The site on this DUF6314 domain-containing protein from Bradyrhizobium posed a mixed chemical problem. Its strands presented backbone groups seeking hydrogen bonds, along with greasy side chains interspersed with charged ones, which are costly to bury without a partner.

Target sequence: MIADGPQAAVVSAWRSPGDVFACLRGEWKLLRRLDGRGWMQGTATFSDGADGNLAYHERGRVRLDAQEFKAERKYVFAARAAGFAVYFAETPLRLFHEVKLTLANGTLTGQASHLCAADLYRSRYAFLPDGRFTIEHEVSGPKKSYLLSTMFAR

Starting minibinder, 89 residues: MKKKKVKYKIKIRKKKNKKGKKYKIEITKPNGDKVKVEQISKNEIDEDELEEIIKLLIMFVAPEISWDKDDYYVEYEDVDDDEEEEEEE

Folding the sequences together gives this model.
């Protein structure tokens, strides 16, 4: 008897904190939203880089009211025993944050923080049983407060 | 050994031609790396809305930039090419 649909996907690449990094490789579609102020659609790729790292490159279109922009962004992901680290794509690399993943109910989640001046960035990663993942950045500071949410699928 | 704080530079280039005004935004990180954002919509951006739109764009493409003025500075560059119109002969 063939397994019922998506249940087979639950036993795949997101099964453990150590498996996630290798499974990121490839091309993803992304949708990003900023508190109802705007959204972005595009693609992101994780390709092999130096020292076993993954080079992250996203490109997309940002919609803000009646305006539209082309934009791109780069990061470098590095493997960790139970997750990964994210670096700004600079020379030399500058650490953004490290993410340790925990498995619960088929979902791998992790959190990280980054303090930039008076602004606190709280990031949440979720690697969903169906093979999608999300990144949420909650930014709090004296003059700003917003939530940036990105969904990745392929 | 002395270490200077290098701010993010946000360069805003306004290209003015027969089709109107369009903006390119280039963010230069402290290490010199660049992030580029290019307007592709045809609607002109009012200059009194420009600062808010740039802040929103930064949230999408370089969220690590602080809103504190001590962490970045903005440069404006007008490319006033009245003849950047592409004429087909």

All structures and outcomes here were computed, and none was tested experimentally.

At the start, the binder's third strand and following loop paired with target Lys70 and Glu68. Its helix lay against target Leu34, Val62, Leu64 and Phe69, and the next loop reached target Tyr121. Each mutant was compared with the parent, the best design so far, and its replacements were carried forward only where stated. Residues belong to the binder unless labelled as the target's.

## Mutant 1: Gln39Glu, Ser41Asn

Gln39Glu with Ser41Asn was predicted to be a probable impairment. Gln39, on the third strand, and Ser41, just beyond, had both hydrogen-bonded to target Gln67, and Ser41 had paired with the backbone of target Glu68. The new residues only grazed this edge, so either could have been responsible.

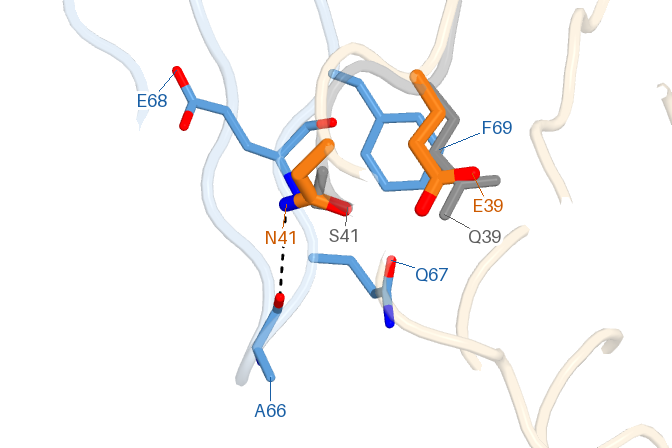
Ser41Asn and Gln39Glu near target Gln67 and Glu68, with old side chains gray, new ones orange and target residues blue. These views use one predicted model apiece and draw its polar contacts as dashes; a bond that most other predictions lack is treated as absent in the text.

## Mutant 2: Met59Glu, Glu64Lys

Predicted affinity for Met59Glu with Glu64Lys was improved, and both were kept. On the helix, Glu59 traded methionine's contact with target Leu34 for a salt bridge to target Lys144 and a hydrogen bond to target Tyr146. In the loop, Glu64 had touched target Phe88; Lys64 also reached target Phe96 and Tyr121, despite the like charge of target Arg73 nearby. Either gain could have mattered.

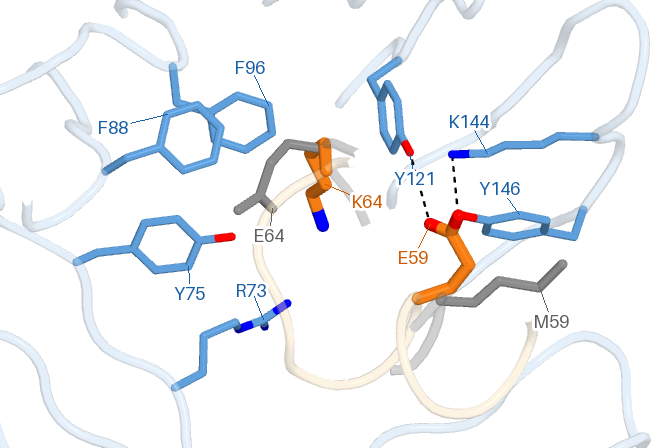
Glu64Lys and Met59Glu with target Phe88, Phe96, Lys144 and Tyr146.

## Mutant 3: Lys36Phe, Ile40Gln

For Lys36Phe with Ile40Gln, the computed verdict was a greatly impaired binder. Lys36 had made little contact, whereas Ile40 had rested against target Arg61, Glu68, Phe69 and Lys70. Losing that packing was a plausible cause, but the mutant could not be placed reliably.

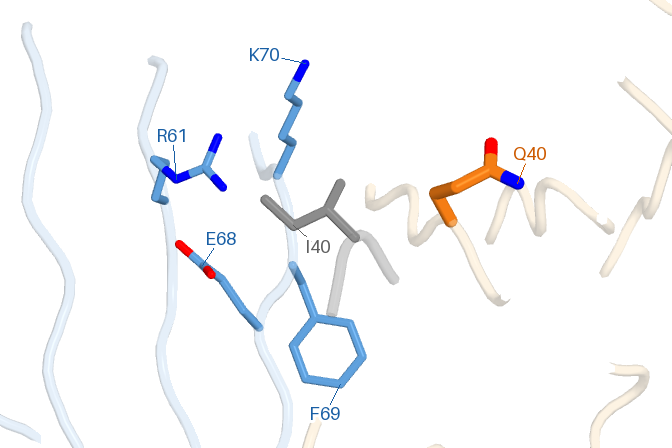
Ile40Gln with target Arg61, Glu68, Phe69 and Lys70.

## Mutant 4: Val37Ile

Val37Ile was modelled as a probable improvement and joined the parent. Both side chains reached from the third strand to target Phe69 and Ala71. The extra carbon presumably filled that space better, although Tyr8 lost its hydrogen bond to target Arg94.

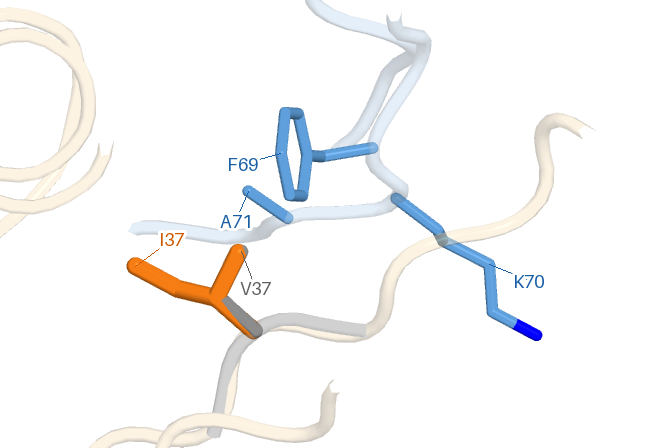
Val37Ile beside target Phe69 and Ala71.

## Mutant 5: Ser66Asn

Predicted affinity for Ser66Asn was severely compromised. Both loop residues merely brushed target Asp119 and Lys144, so local contacts did not explain the drop. Elsewhere, Lys29 lost its salt bridge to target Glu90, and Trp67 its backbone hydrogen bond to target Lys143.

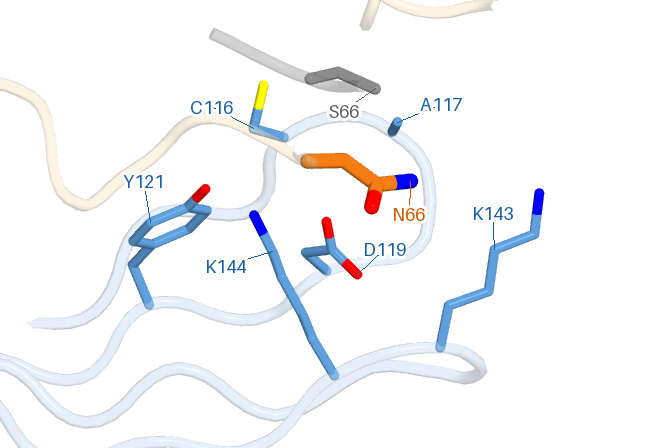
Ser66Asn near target Asp119 and Lys144.

## Mutant 6: Lys29Arg, Asn31Gly, Val61Leu, Lys64Tyr

Together, Lys29Arg, Asn31Gly, Val61Leu and Lys64Tyr gave a binder predicted to be better, which became the parent. Arg29 preserved the salt bridge to target Glu90, while Gly31 gained backbone pairing with target Thr91. Leu61 stayed against target Met40 and Ala71 and added a backbone hydrogen bond to target Arg73. Tyr64 hydrogen-bonded to that same arginine, plausibly relieving lysine's repulsion, and nestled among target aromatics. No single replacement could be credited.

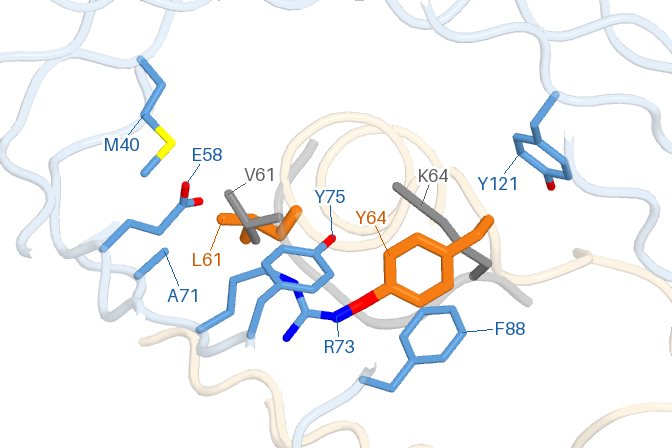
Lys64Tyr and Val61Leu with target Met40, Arg73, Tyr75 and Phe88.

## Mutant 7: Gln39Lys, Phe60Ile

Gln39Lys with Phe60Ile was computed to be a probable impairment. Position 39 switched its hydrogen bond from target Gln67 to the backbone of target Glu68, with which Ile40 stopped pairing. On the helix, Ile60 kept much of phenylalanine's hydrophobic patch but lost target Gly38, Met40 and Leu64. The disturbed pairing may have been the greater cost.

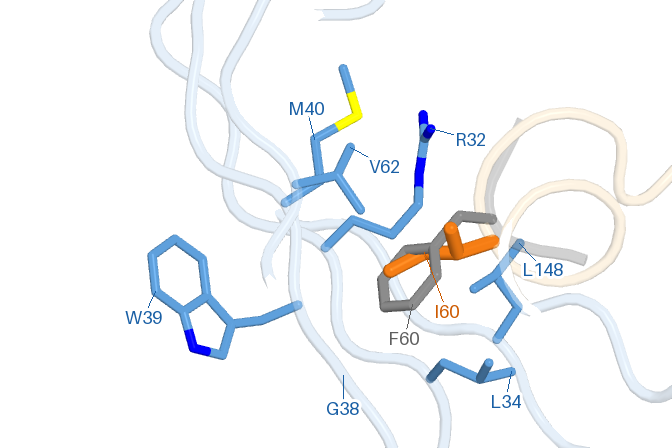
Phe60Ile among target Leu34, Trp39, Met40 and Val62.

## Mutant 8: Gln39Lys, Leu56Arg

Expected affinity for Gln39Lys with Leu56Arg was compromised. Arg56 exchanged leucine's packing against target Arg37 and Leu64 for a salt bridge to target Asp65. Lys39 again bonded to the backbone of target Glu68 while Ile40 let go, suggesting that lysine disrupted this edge.

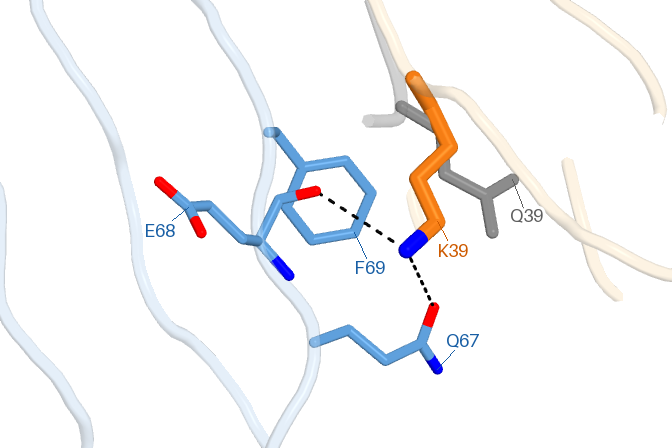
Gln39Lys beside target Gln67, Glu68 and Phe69.

## Mutant 9: Lys34Leu, Lys36Glu

The predicted verdict on Lys34Leu with Lys36Glu was a much poorer binder. Leu34 gained a backbone hydrogen bond to target Arg73. Glu36 kept its backbone pairing with target Glu72 but brought two negative charges together, a likely penalty. Ile40 also lost its hold on target Arg61 and Glu68.

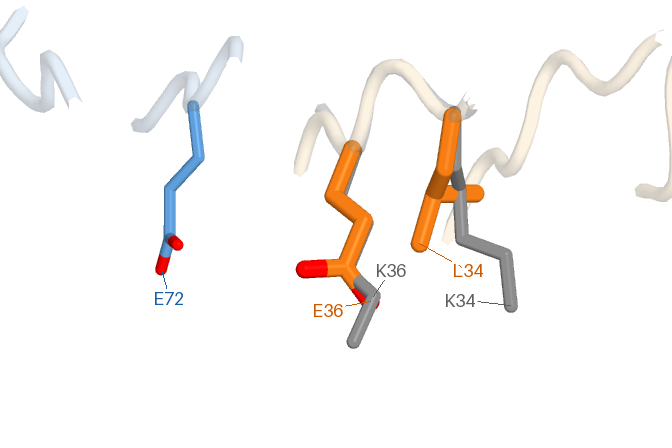
Lys36Glu and Lys34Leu with target Glu72.

## Mutant 10: Gln39Trp, Glu59Trp, Pro63Val, Tyr64Trp

Gln39Trp, Glu59Trp, Pro63Val and Tyr64Trp were together modelled as a probable impairment. Trp39 and Trp59 still found packing, but the loop largely disengaged. Val63 lost proline's backbone hydrogen bonds to target Tyr121 and Tyr146, and Trp64 only skimmed the aromatic cluster that had held tyrosine. Larger rings did not guarantee more contact.

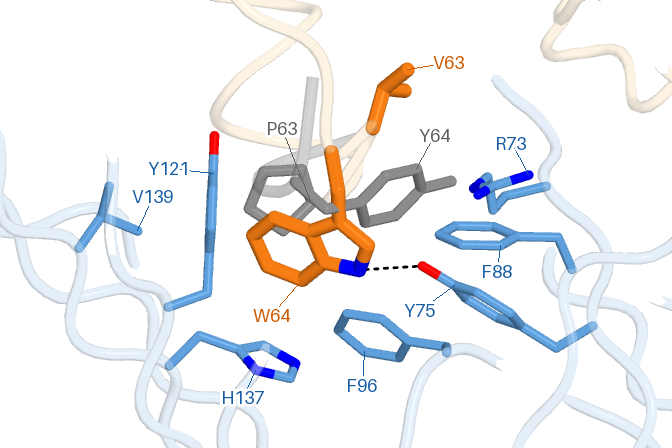
Tyr64Trp and Pro63Val near target Arg73, Tyr75 and Tyr121.

## Mutant 11: Leu56Arg, Phe60Ile

Computed affinity for Leu56Arg with Phe60Ile was compromised. Arg56 touched target Leu64 and bridged to target Asp65, while Ile60 packed as in mutant 7. The cost may have lain farther away, where Arg29 lost its salt bridge and Gln39 its hydrogen bond.

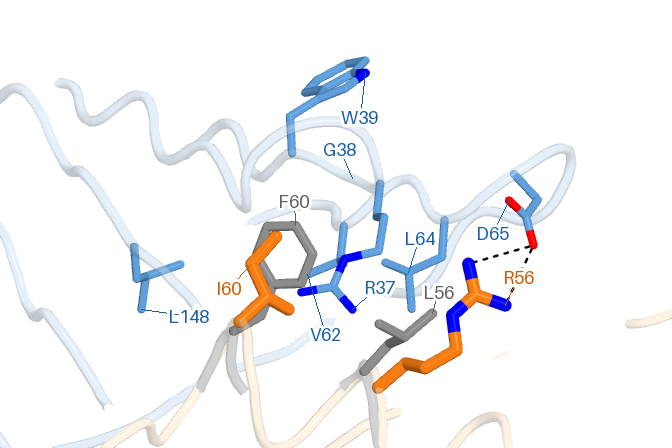
Phe60Ile and Leu56Arg with target Val62, Leu64 and Asp65.

## Mutant 12: Lys34Leu, Phe60Ile

For Lys34Leu with Phe60Ile, the computed verdict was an improved binder, and both were carried forward. Where Lys34 had hardly engaged, Leu34 paired with the backbone of target Lys74 and lay against target Phe88 and Glu90. Ile60 again reached target Leu148 in place of some ring contacts. Both replacements had appeared in poorer mutants, so their value apparently depended on what accompanied them.

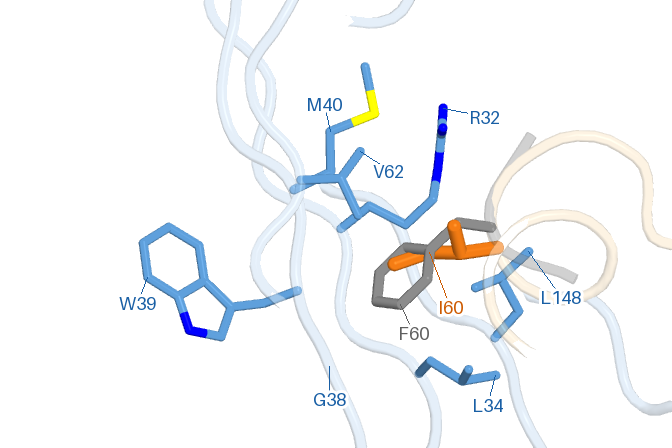
Phe60Ile among target Arg32, Leu34, Val62 and Leu148.

## Mutant 13: Arg29Val, Leu34Ile, Leu57Phe, Asp71Glu

Arg29Val, Leu34Ile, Leu57Phe and Asp71Glu amounted to a large predicted impairment. Val29 could not form the salt bridge to target Glu90, and Ile34 kept its backbone pairing but left target Phe88 and Glu90 for Ala89. These seemed likelier causes than Phe57, which retained leucine's contacts, or the peripheral Glu71.

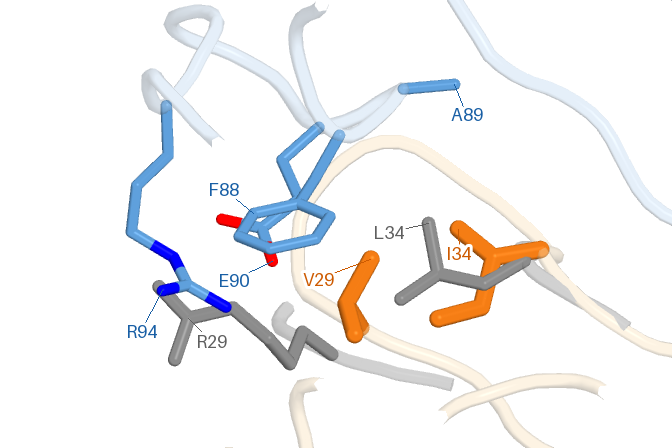
Leu34Ile and Arg29Val near target Phe88, Ala89 and Glu90.

## Mutant 14: Gly32Pro, Val35Ile

Predicted affinity for Gly32Pro with Val35Ile was compromised. Ile35 touched target Arg73 as valine had, and position 32 remained marginal. However, Gly31 lost its pairing with target Thr91, and Ile65 its bond to target Tyr121. Proline may have constrained the backbone, though its effect was not isolated.

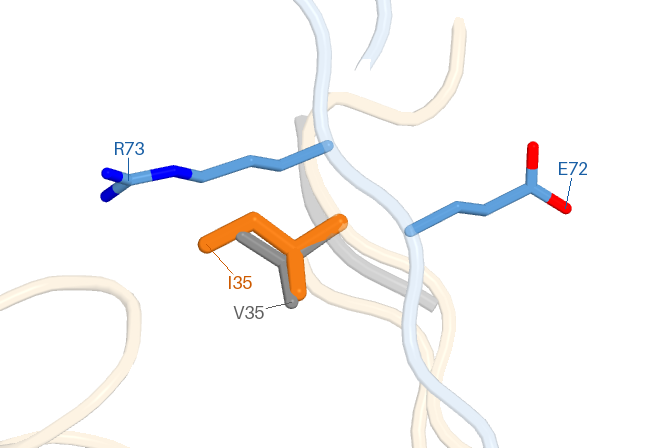
Val35Ile beside target Glu72 and Arg73.

## Mutant 15: Gly32Ala

Gly32Ala gave a binder predicted to be about equivalent, and the parent stayed. Alanine gained packing against target Glu90 while Gly31 lost its bond to target Thr91, perhaps an even trade.

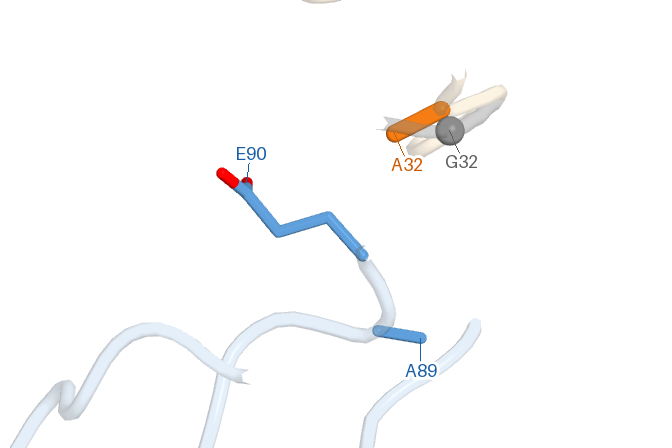
Gly32Ala beside target Ala89 and Glu90.

## Mutant 16: Leu34Tyr, Glu38Pro

Leu34Tyr with Glu38Pro was modelled as a severe impairment. Proline lacks an amide hydrogen, and position 38 lost its backbone pairing with target Lys70. Tyr34 left target Phe88 and Glu90 and touched target Lys74 without pairing. Loosening the strand in two places probably explained the drop.

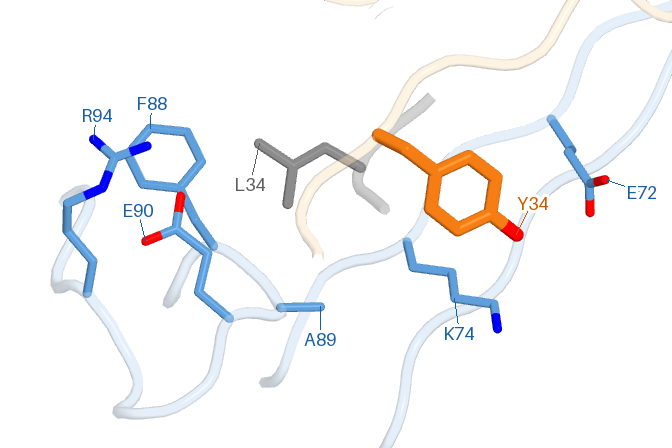
Leu34Tyr with target Glu72, Lys74, Phe88 and Glu90.

## Mutant 17: Leu34Ala, Ser41Lys

Expected affinity for Leu34Ala with Ser41Lys was compromised. Ala34 lost leucine's packing and its pairing with target Lys74, while Lys41 gave up serine's hydrogen bonds to target Gln67 and Glu68. Either end of the paired segment could have accounted for the loss.

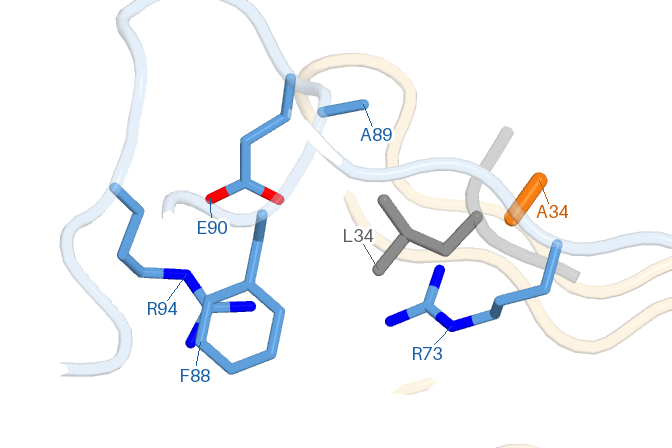
Leu34Ala near target Arg73, Phe88 and Glu90.

## Mutant 18: Arg29Tyr, Ser41Asn, Asn43Tyr, Ile60Glu

The computed verdict on Arg29Tyr, Ser41Asn, Asn43Tyr and Ile60Glu was an impaired binder. Tyr29 forfeited the salt bridge to target Glu90. Asn41 still made hydrogen bonds, but Tyr43 lost those to target Ala66 and Gln67. Glu60 bridged to target Arg32 yet left target Trp39 and Val62, suggesting that charge suited this greasy patch poorly, though the effects could not be separated.

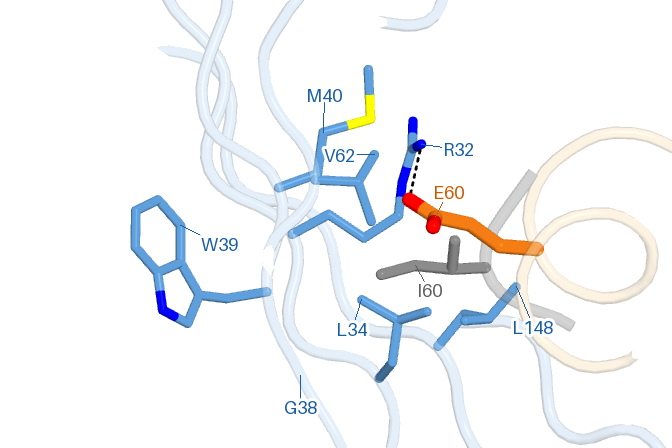
Ile60Glu among target Arg32, Leu34, Trp39 and Val62.

## The resulting design

The best design was mutant 12, predicted to be far better than the start and modelled with a confident interface. Relative to the start, it carried Lys29Arg, Asn31Gly, Lys34Leu, Val37Ile, Met59Glu, Phe60Ile, Val61Leu and Glu64Tyr.

Final sequence: MKKKKVKYKIKIRKKKNKKGKKYKIEITRPGGDLVKIEQISKNEIDEDELEEIIKLLIEILAPYISWDKDDYYVEYEDVDDDEEEEEEE

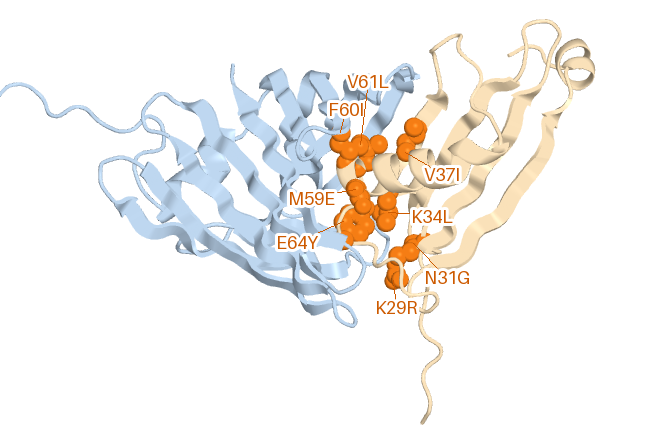
The final complex, with the target pale blue, the binder pale orange and side chains that differ from the start as orange spheres.

The predictions favored backbone pairing from binder positions 34, 36, 38, 40 and 41 to target Lys74, Glu72, Lys70 and Glu68. Along that edge, they favored aliphatic Leu34, Ile37 and Ile40, with neutral, polar Gln39 and Ser41 facing target Gln67. Only Ile37 was shown to help on its own.

On the helix, the preferred design placed hydrophobic residues at 56, 57, 60 and 61, and glutamate at 59 near the target's basic residues. Tyr64 met target Tyr75, Phe88 and Phe96 from a loop containing Pro63 and small Ser66, while a positive residue at 29 complemented target Glu90.

The predictions argued directly against asparagine at 66. Less certainly, because these came in combinations, they disfavored proline in the third strand, an acid at 36 or 60, lysine at 39, arginine at 56, a polar residue at 40 and larger side chains at 41.